The target is a surface-adhesin protein E-like domain-containing protein from Curvibacter, possibly a single domain of it, and the binder is a nanobody.

Target sequence: MHLKKICLATVLVAASTGALAEWFKVSEGEADGGYRIYLDPKSVRKTASKAKVWTMTDYTEYQSTPGGVQYKSILAQHEYDCKEGIWRTVLLTAYRQGMLDGRVVHTEKEPSSWAPVIPDTSADVKFKLVCKYL

Starting nanobody: QVQLVESGGGLVQPGGSLRLSCAASGSISSFFLMGWYRQAPGEQRESVASMRINGRTDYADSVKGRFTISRDNAKNTVALQMNSLKPEDTAVYYCHAVGLRGGRFVDYWGQGTQVTVSS

Modelled complex:
Amino acid sequence: MHLKKICLATVLVAASTGALAEWFKVSEGEADGGYRIYLDPKSVRKTASKAKVWTMTDYTEYQSTPGGVQYKSILAQHEYDCKEGIWRTVLLTAYRQGMLDGRVVHTEKEPSSWAPVIPDTSADVKFKLVCKYL
Amino acid sequence: QVQLVESGGGLVQPGGSLRLSCAASGSISSFFLMGWYRQAPGEQRESVASMRINGRTDYADSVKGRFTISRDNAKNTVALQMNSLKPEDTAVYYCHAVGLRGGRFVDYWGQGTQVTVSS
């Protein structure tokens, strides 16, 4: 794990160097004390009908895992099937501070189940950006 | 409101060059896509070239190798360098952009600038 963290650090460096990453806000809301969802357009990778992208959720207030560990931002990689209109989260990393700052407090590497893209949701905005406009 | 303003059109001889420019004004800060369409008399408007905010470009087959699109994302400008112009490139050229406003995708169009390639 330690010597191979260079590959993970490369991903984290691209995500944590905010001046070089172009986080584009794609939605926001009032739930959980306020949040903003961002997408990195330069991270879009397409293979056949599928596409992956990195997104970030930045919370105004601390959030808690079920185990009581606090975090304030999330880095996630989403995968879309642009033909079938479905998506999933394939990697999720929670950070102690906002904007992917501070230490990593949780990593989920098990992909979620595929779910439909629901019209007029933030998932639909991200789907259209990734599949149609990027 | 967002406005797209084209410049750089004109009359040029076959084999010549022109550079079209388009600047966006208004409060929208970023476009996911900026590009150029053209319409000749009696024809449907067609895509000529486009560039996504991530740098990906697309060109019509008829202009590949002759036209080059470029963007300045900080200034919300897009330009089209048109080389080796042919009479069939004669058309009104329209700047086009796509942005996100109020959770919805919006198309923006310029007024058009005439390009005429004639001897």

The site on the target includes a strand carrying F24 and V26, a helical turn at P41 and K42, and a helix bearing V125, K128, L129 and Y133, followed by the terminal L134. Numbering is sequential along each chain, not by an antibody scheme. Every structure and binding verdict here is a computed prediction, not a measurement. Each candidate makes replacements in the reference, the best nanobody so far.

Problem: How is the R52I candidate predicted to fare against the reference?

Solution: It fares worse. In CDR2, R52 hydrogen-bonds to the backbone of target Y133 and rests against L134. An isoleucine side chain cannot make that bond, but the candidate has no reliable pose, so the cause is uncertain.

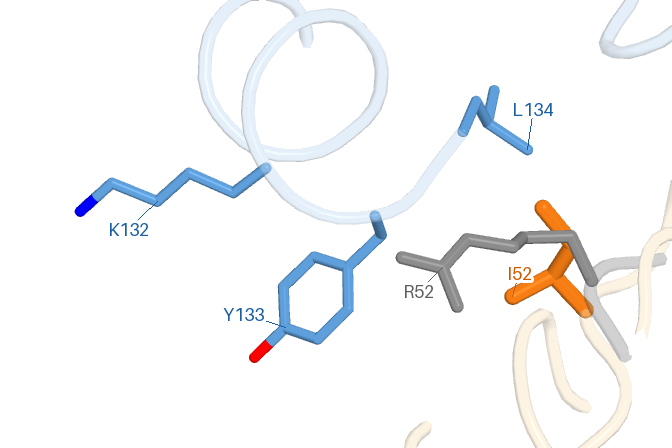
R52I beside target K132, Y133 and L134, with the old side chain gray, the new one orange and target residues blue. Each close-up shows one of several predicted models, with close polar atoms joined by dashes; some don't hold up in repeat predictions, and the text doesn't count them.

Problem: Evaluate F32Y, L100W and F105W together: better, worse or equivalent?

Solution: A worse predicted binder. In the reference, F32 of CDR1 touches target F24 and L129. In CDR3, L100 meets target V26 and V125, while F105 lies along target V125, K128, L129 and Y133. Larger side chains may crowd this mostly nonpolar surface, though the candidate cannot be placed with confidence.

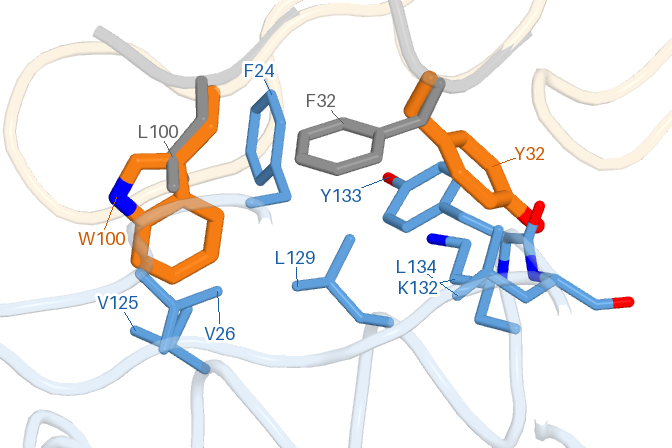
L100W and F32Y overlaid on the reference pose, near target F24, V26, V125 and L129.

Problem: What does N54Q do to predicted binding?

Solution: It strengthens it greatly, and this candidate becomes the reference. In CDR2, glutamine keeps asparagine's contacts with target P41 and K42 and, being one carbon longer, also reaches L134. Binder F32 gains L134 too. This added packing plausibly outweighs the loss of binder R52's hydrogen bond to target Y133.

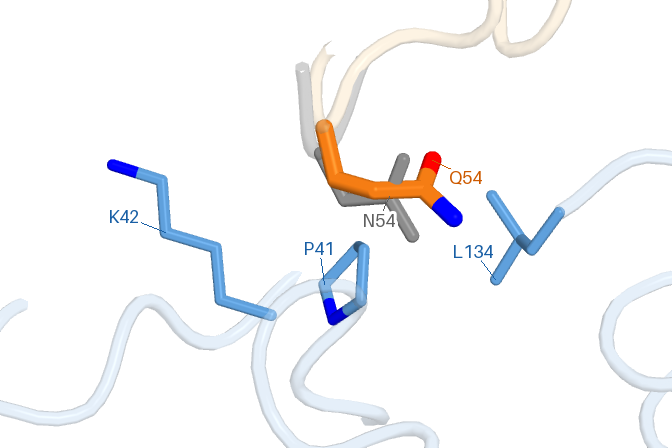
N54Q beside target P41, K42 and L134.

Problem: How is a candidate with G102L, G103S and F105D expected to fare?

Solution: It fares far worse. Of the CDR3 glycines, G102 has no steady contact and G103 only grazes target V125. No dependable pose emerges. Putting a charge where F105 covers the target helix is a likely cost, though losing flexible glycines could also matter.

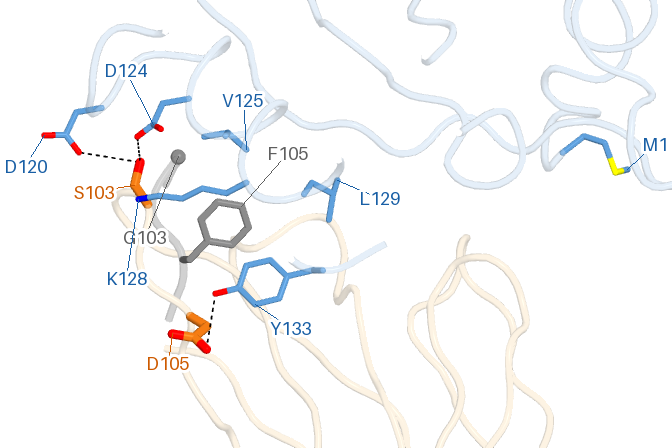
F105D and G103S near target V125, K128, L129 and Y133.

Problem: Is a candidate with F32H, L33M and R56V better, worse or equivalent?

Solution: Far worse, by prediction. In the reference, F32 sits against target F24, L129 and L134, L33 brushes target Y133, and R56 of CDR2 hydrogen-bonds to the target's L134 backbone. A more polar ring and the loss of that bond may both hurt, but the new contacts are unresolved.

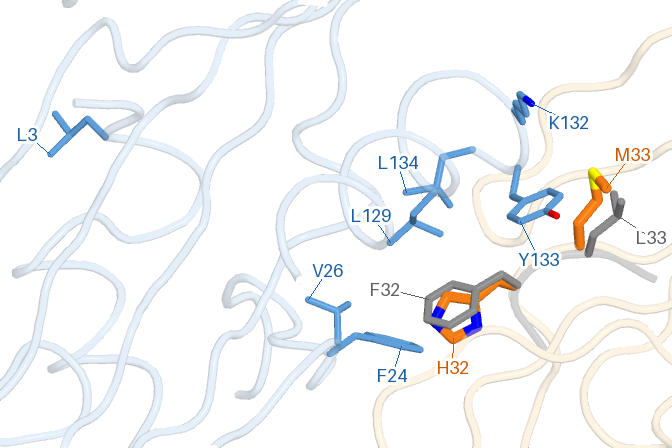
F32H and L33M near target F24, L129, Y133 and L134.

Problem: What do I53T, Q54R and G102Y do to modelled binding?

Solution: They weaken it greatly. Binder I53, in CDR2, normally touches target F24 and P41. Threonine offers less nonpolar surface, and arginine at 54 could repel target K42. Both are inferences, since the candidate's placement is uncertain.

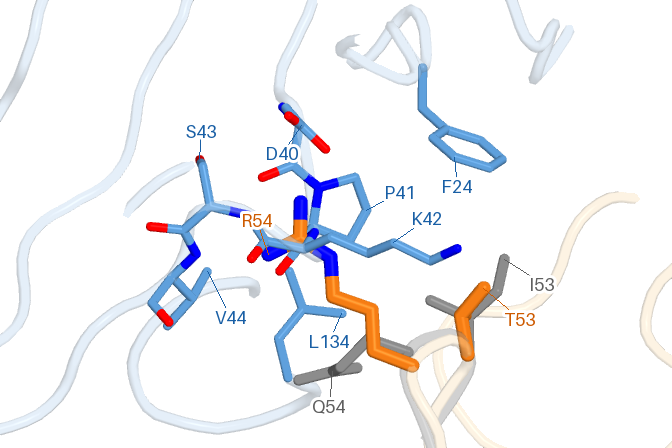
Q54R and I53T overlaid on the reference pose, near target F24, P41, K42 and L134.

Problem: How does a candidate with S29V, Q54L and R56L fare in prediction?

Solution: It fares far worse. Binder L54 keeps target P41 and L134 but loses K42, L56 gives up the bond to target L134, and V29 in CDR1 has no steady contact. Binder I53 also leaves target F24 and P41. New packing of binder F32 and L33 against target Y133 apparently cannot offset a loosened CDR2.

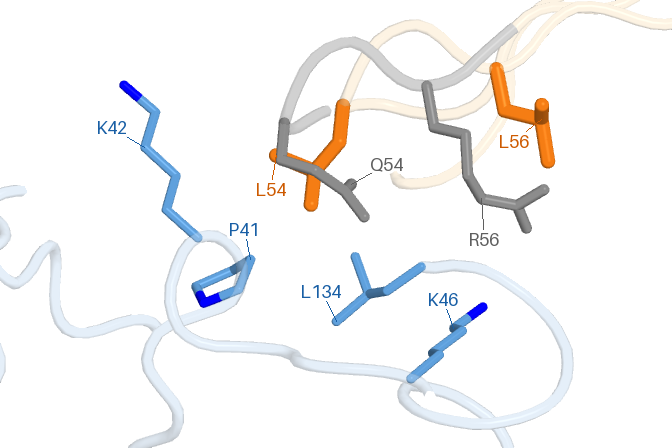
Q54L and R56L beside target P41, K42, K46 and L134.

Problem: Evaluate S29R, R52Y and V98M together: better, worse or equivalent?

Solution: About equivalent in predicted binding, so the reference stays. R29 forms a salt bridge with target E22, Y52 touches target Y133 as well as L134, and M98 in CDR3 keeps valine's contact with Y133. The pose shifts and binder F32 loses target L134, so gains and losses may cancel.

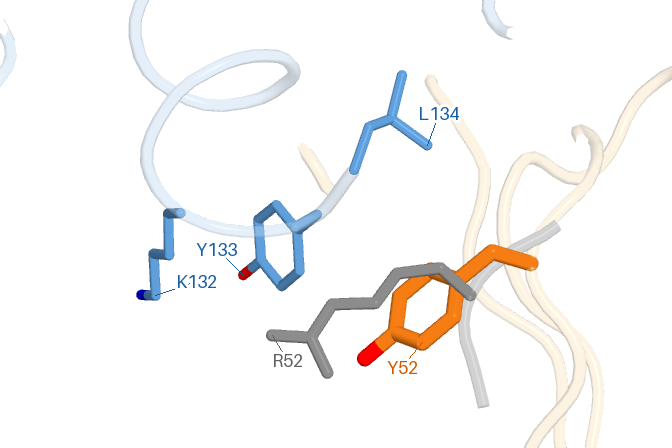
R52Y beside target K132, Y133 and L134.

Problem: What does F32W do to predicted binding?

Solution: It strengthens it, and W32 joins Q54 in the reference. Tryptophan keeps target F24 and L129 and trades L134 for V26. Its broader ring probably fills the nonpolar space between strand and helix more fully.

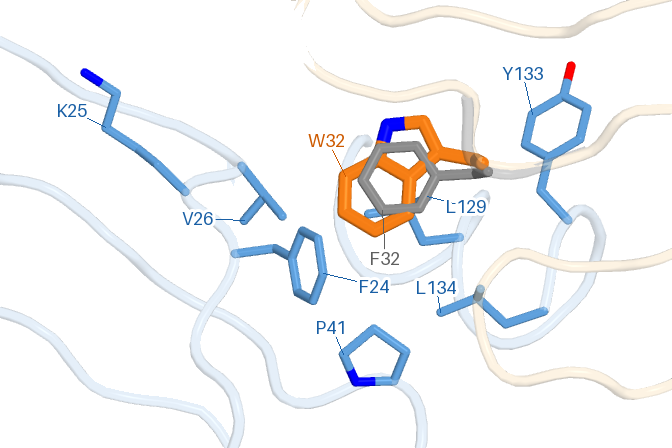
F32W among target F24, V26, L129 and L134.

Problem: How is a candidate with L33R, R52K and R56K expected to fare?

Solution: It fares worse. R33 gains hydrogen bonds to the target backbone at K132 and Y133, and K52 bonds to that of L134. However, K52 sits near the like-charged target K46, and K56 loses steady contact. The new bonds may not repay the cost of drawing charged groups out of water.

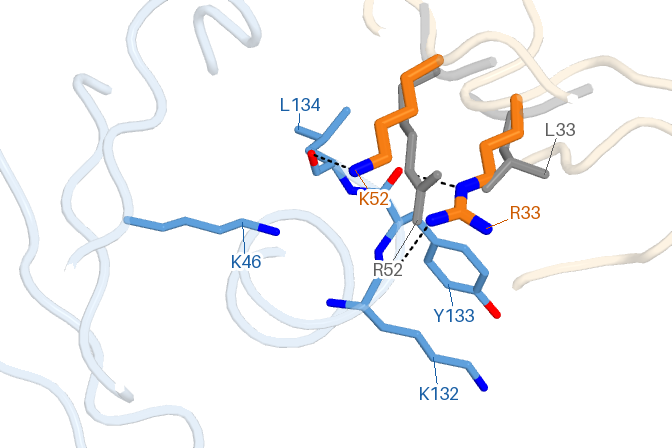
R52K and L33R beside target K46, K132, Y133 and L134.

Problem: Is a candidate with I53E, G103L and F105H better, worse or equivalent?

Solution: A far worse predicted binder. It lacks a trustworthy pose, but a charge facing target F24 and P41 and a polar ring facing target V125 and L129 both seem poorly matched to those nonpolar patches.

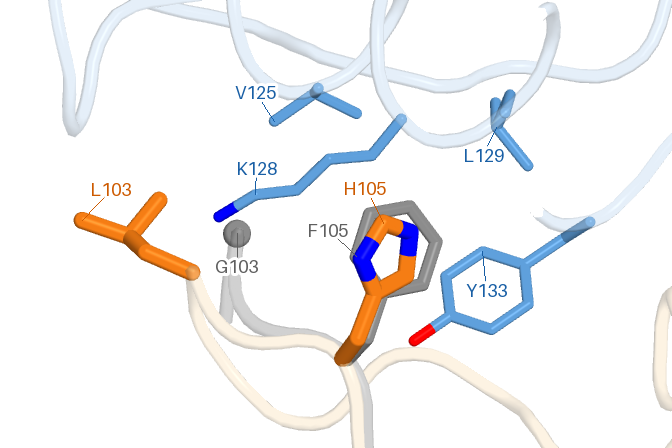
F105H and G103L overlaid on the reference pose, near target V125, K128, L129 and Y133.

Problem: What do I53A, L100G and F105M do to computed binding?

Solution: They weaken it sharply. Trimming binder I53 and L100 presumably removes packing against target F24, P41, V26 and V125. With the pose unsettled, methionine's part cannot be judged.

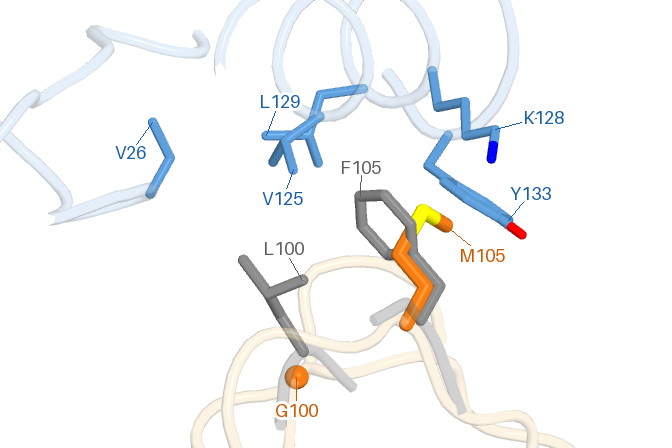
F105M and L100G overlaid on the reference pose, near target V26, V125, L129 and Y133.

Problem: How is a candidate with I28T, G103N and F105L predicted to fare?

Solution: It fares better, and all three replacements carry forward. Where glycine hardly touched the target, N103 meets target S27 and hydrogen-bonds to the E28 backbone. L105 keeps phenylalanine's helix contacts, T28 in CDR1 has no steady partner, and W32 adds target P41 and L134. The new hold on the strand may help, but no replacement is tested alone.

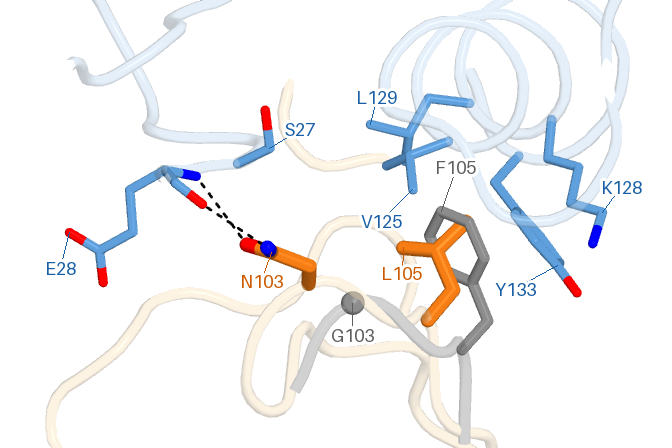
F105L and G103N near target S27, E28, V125 and L129.

Problem: Evaluate L100W, L105I and D107E together: better, worse or equivalent?

Solution: Far worse in predicted binding. Where L100 touched only target V26, W100 spreads from K25 to E28, and binder E107 hydrogen-bonds to target Y133. Yet N103 loses target S27 and E28, and I105 loses target V125. The bulky tryptophan may displace its CDR3 neighbour from the strand.

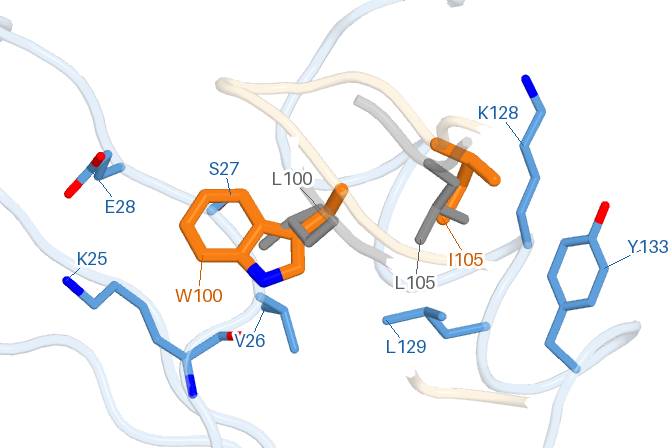
L105I and L100W near target K25 to E28, L129 and Y133.

Problem: What do L33A, R52G and Q54N do to modelled binding?

Solution: They strengthen it, giving a new reference. A33 settles against target Y133, although G52 largely gives up arginine's contacts with Y133 and L134. The restored N54 hydrogen-bonds to the target backbone at P41, where Q54 had bonded at L134, and touches P41, K42 and L134 together. Binder S29 and W32 gain target L3. Smaller side chains may allow a closer fit, which would explain why asparagine now reaches far enough.

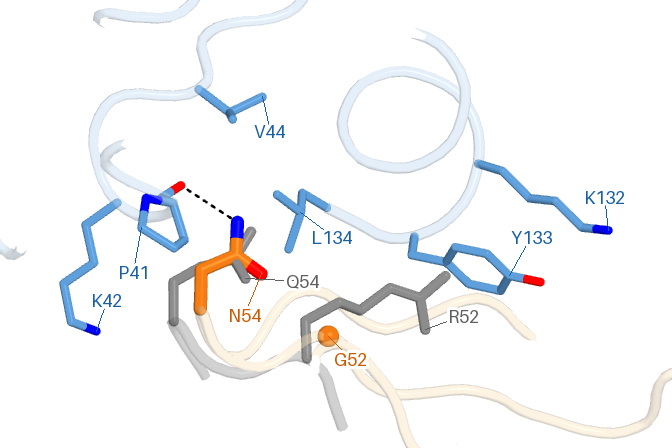
Q54N and R52G near target P41, K42, Y133 and L134.

Problem: How is the I53F candidate expected to fare?

Solution: It fares worse, so I53 stays. Phenylalanine keeps target F24 but loses P41, suggesting that branched isoleucine fits between them better than a flat ring.

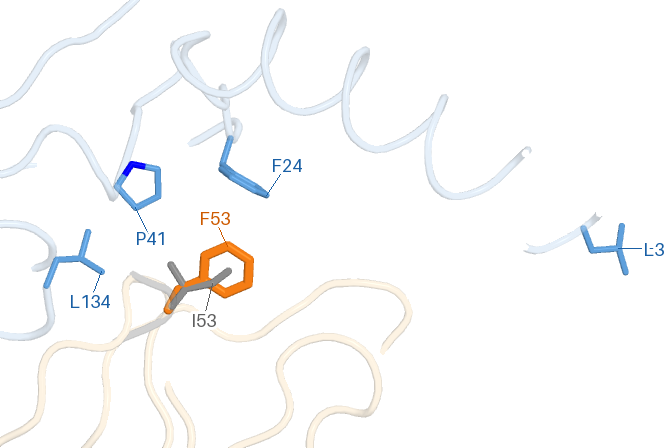
I53F among target L3, F24, P41 and L134.

The best design carries I28T, F32W, L33A, R52G, G103N and F105L, and is predicted to bind far better than the start, with a confidently modelled interface.

Final nanobody: QVQLVESGGGLVQPGGSLRLSCAASGSTSSFWAMGWYRQAPGEQRESVASMGINGRTDYADSVKGRFTISRDNAKNTVALQMNSLKPEDTAVYYCHAVGLRGNRLVDYWGQGTQVTVSS

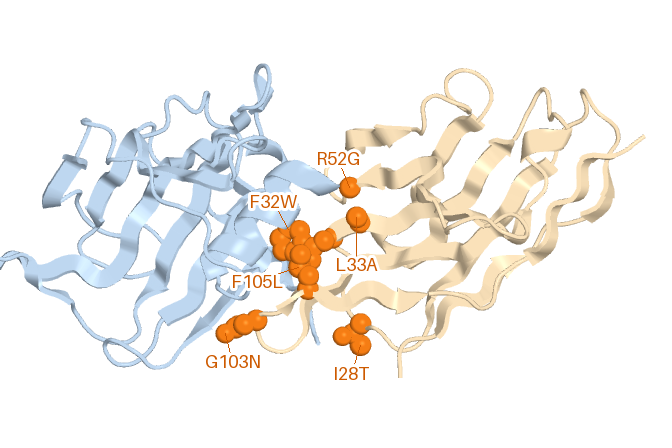
The final complex, with the target pale blue, the binder pale orange and side chains that differ from the start as orange spheres.

The predictions favor a nonpolar core on the binder: tryptophan at 32 against target F24, V26 and L129, isoleucine at 53 between target F24 and P41, leucine at 100 on target V26, and leucine at 105 on the target helix. Binder A33 and V98 cover target Y133, and small residues at 33 and 52 do well in combination with N54.

Around that core, they favor polar side chains that bond to the target backbone: N54 to P41, R56 to K132 and L134, and N103 to E28. Binder R104 adds a salt bridge to target D120, while binder T28 and S29 engage target H2 and L3. The predictions disfavor isoleucine at 52 and phenylalanine at 53. On the less direct evidence of combined replacements, they also disfavor charged or more polar residues in the core, tryptophan or glycine at 100, and the loss of R56.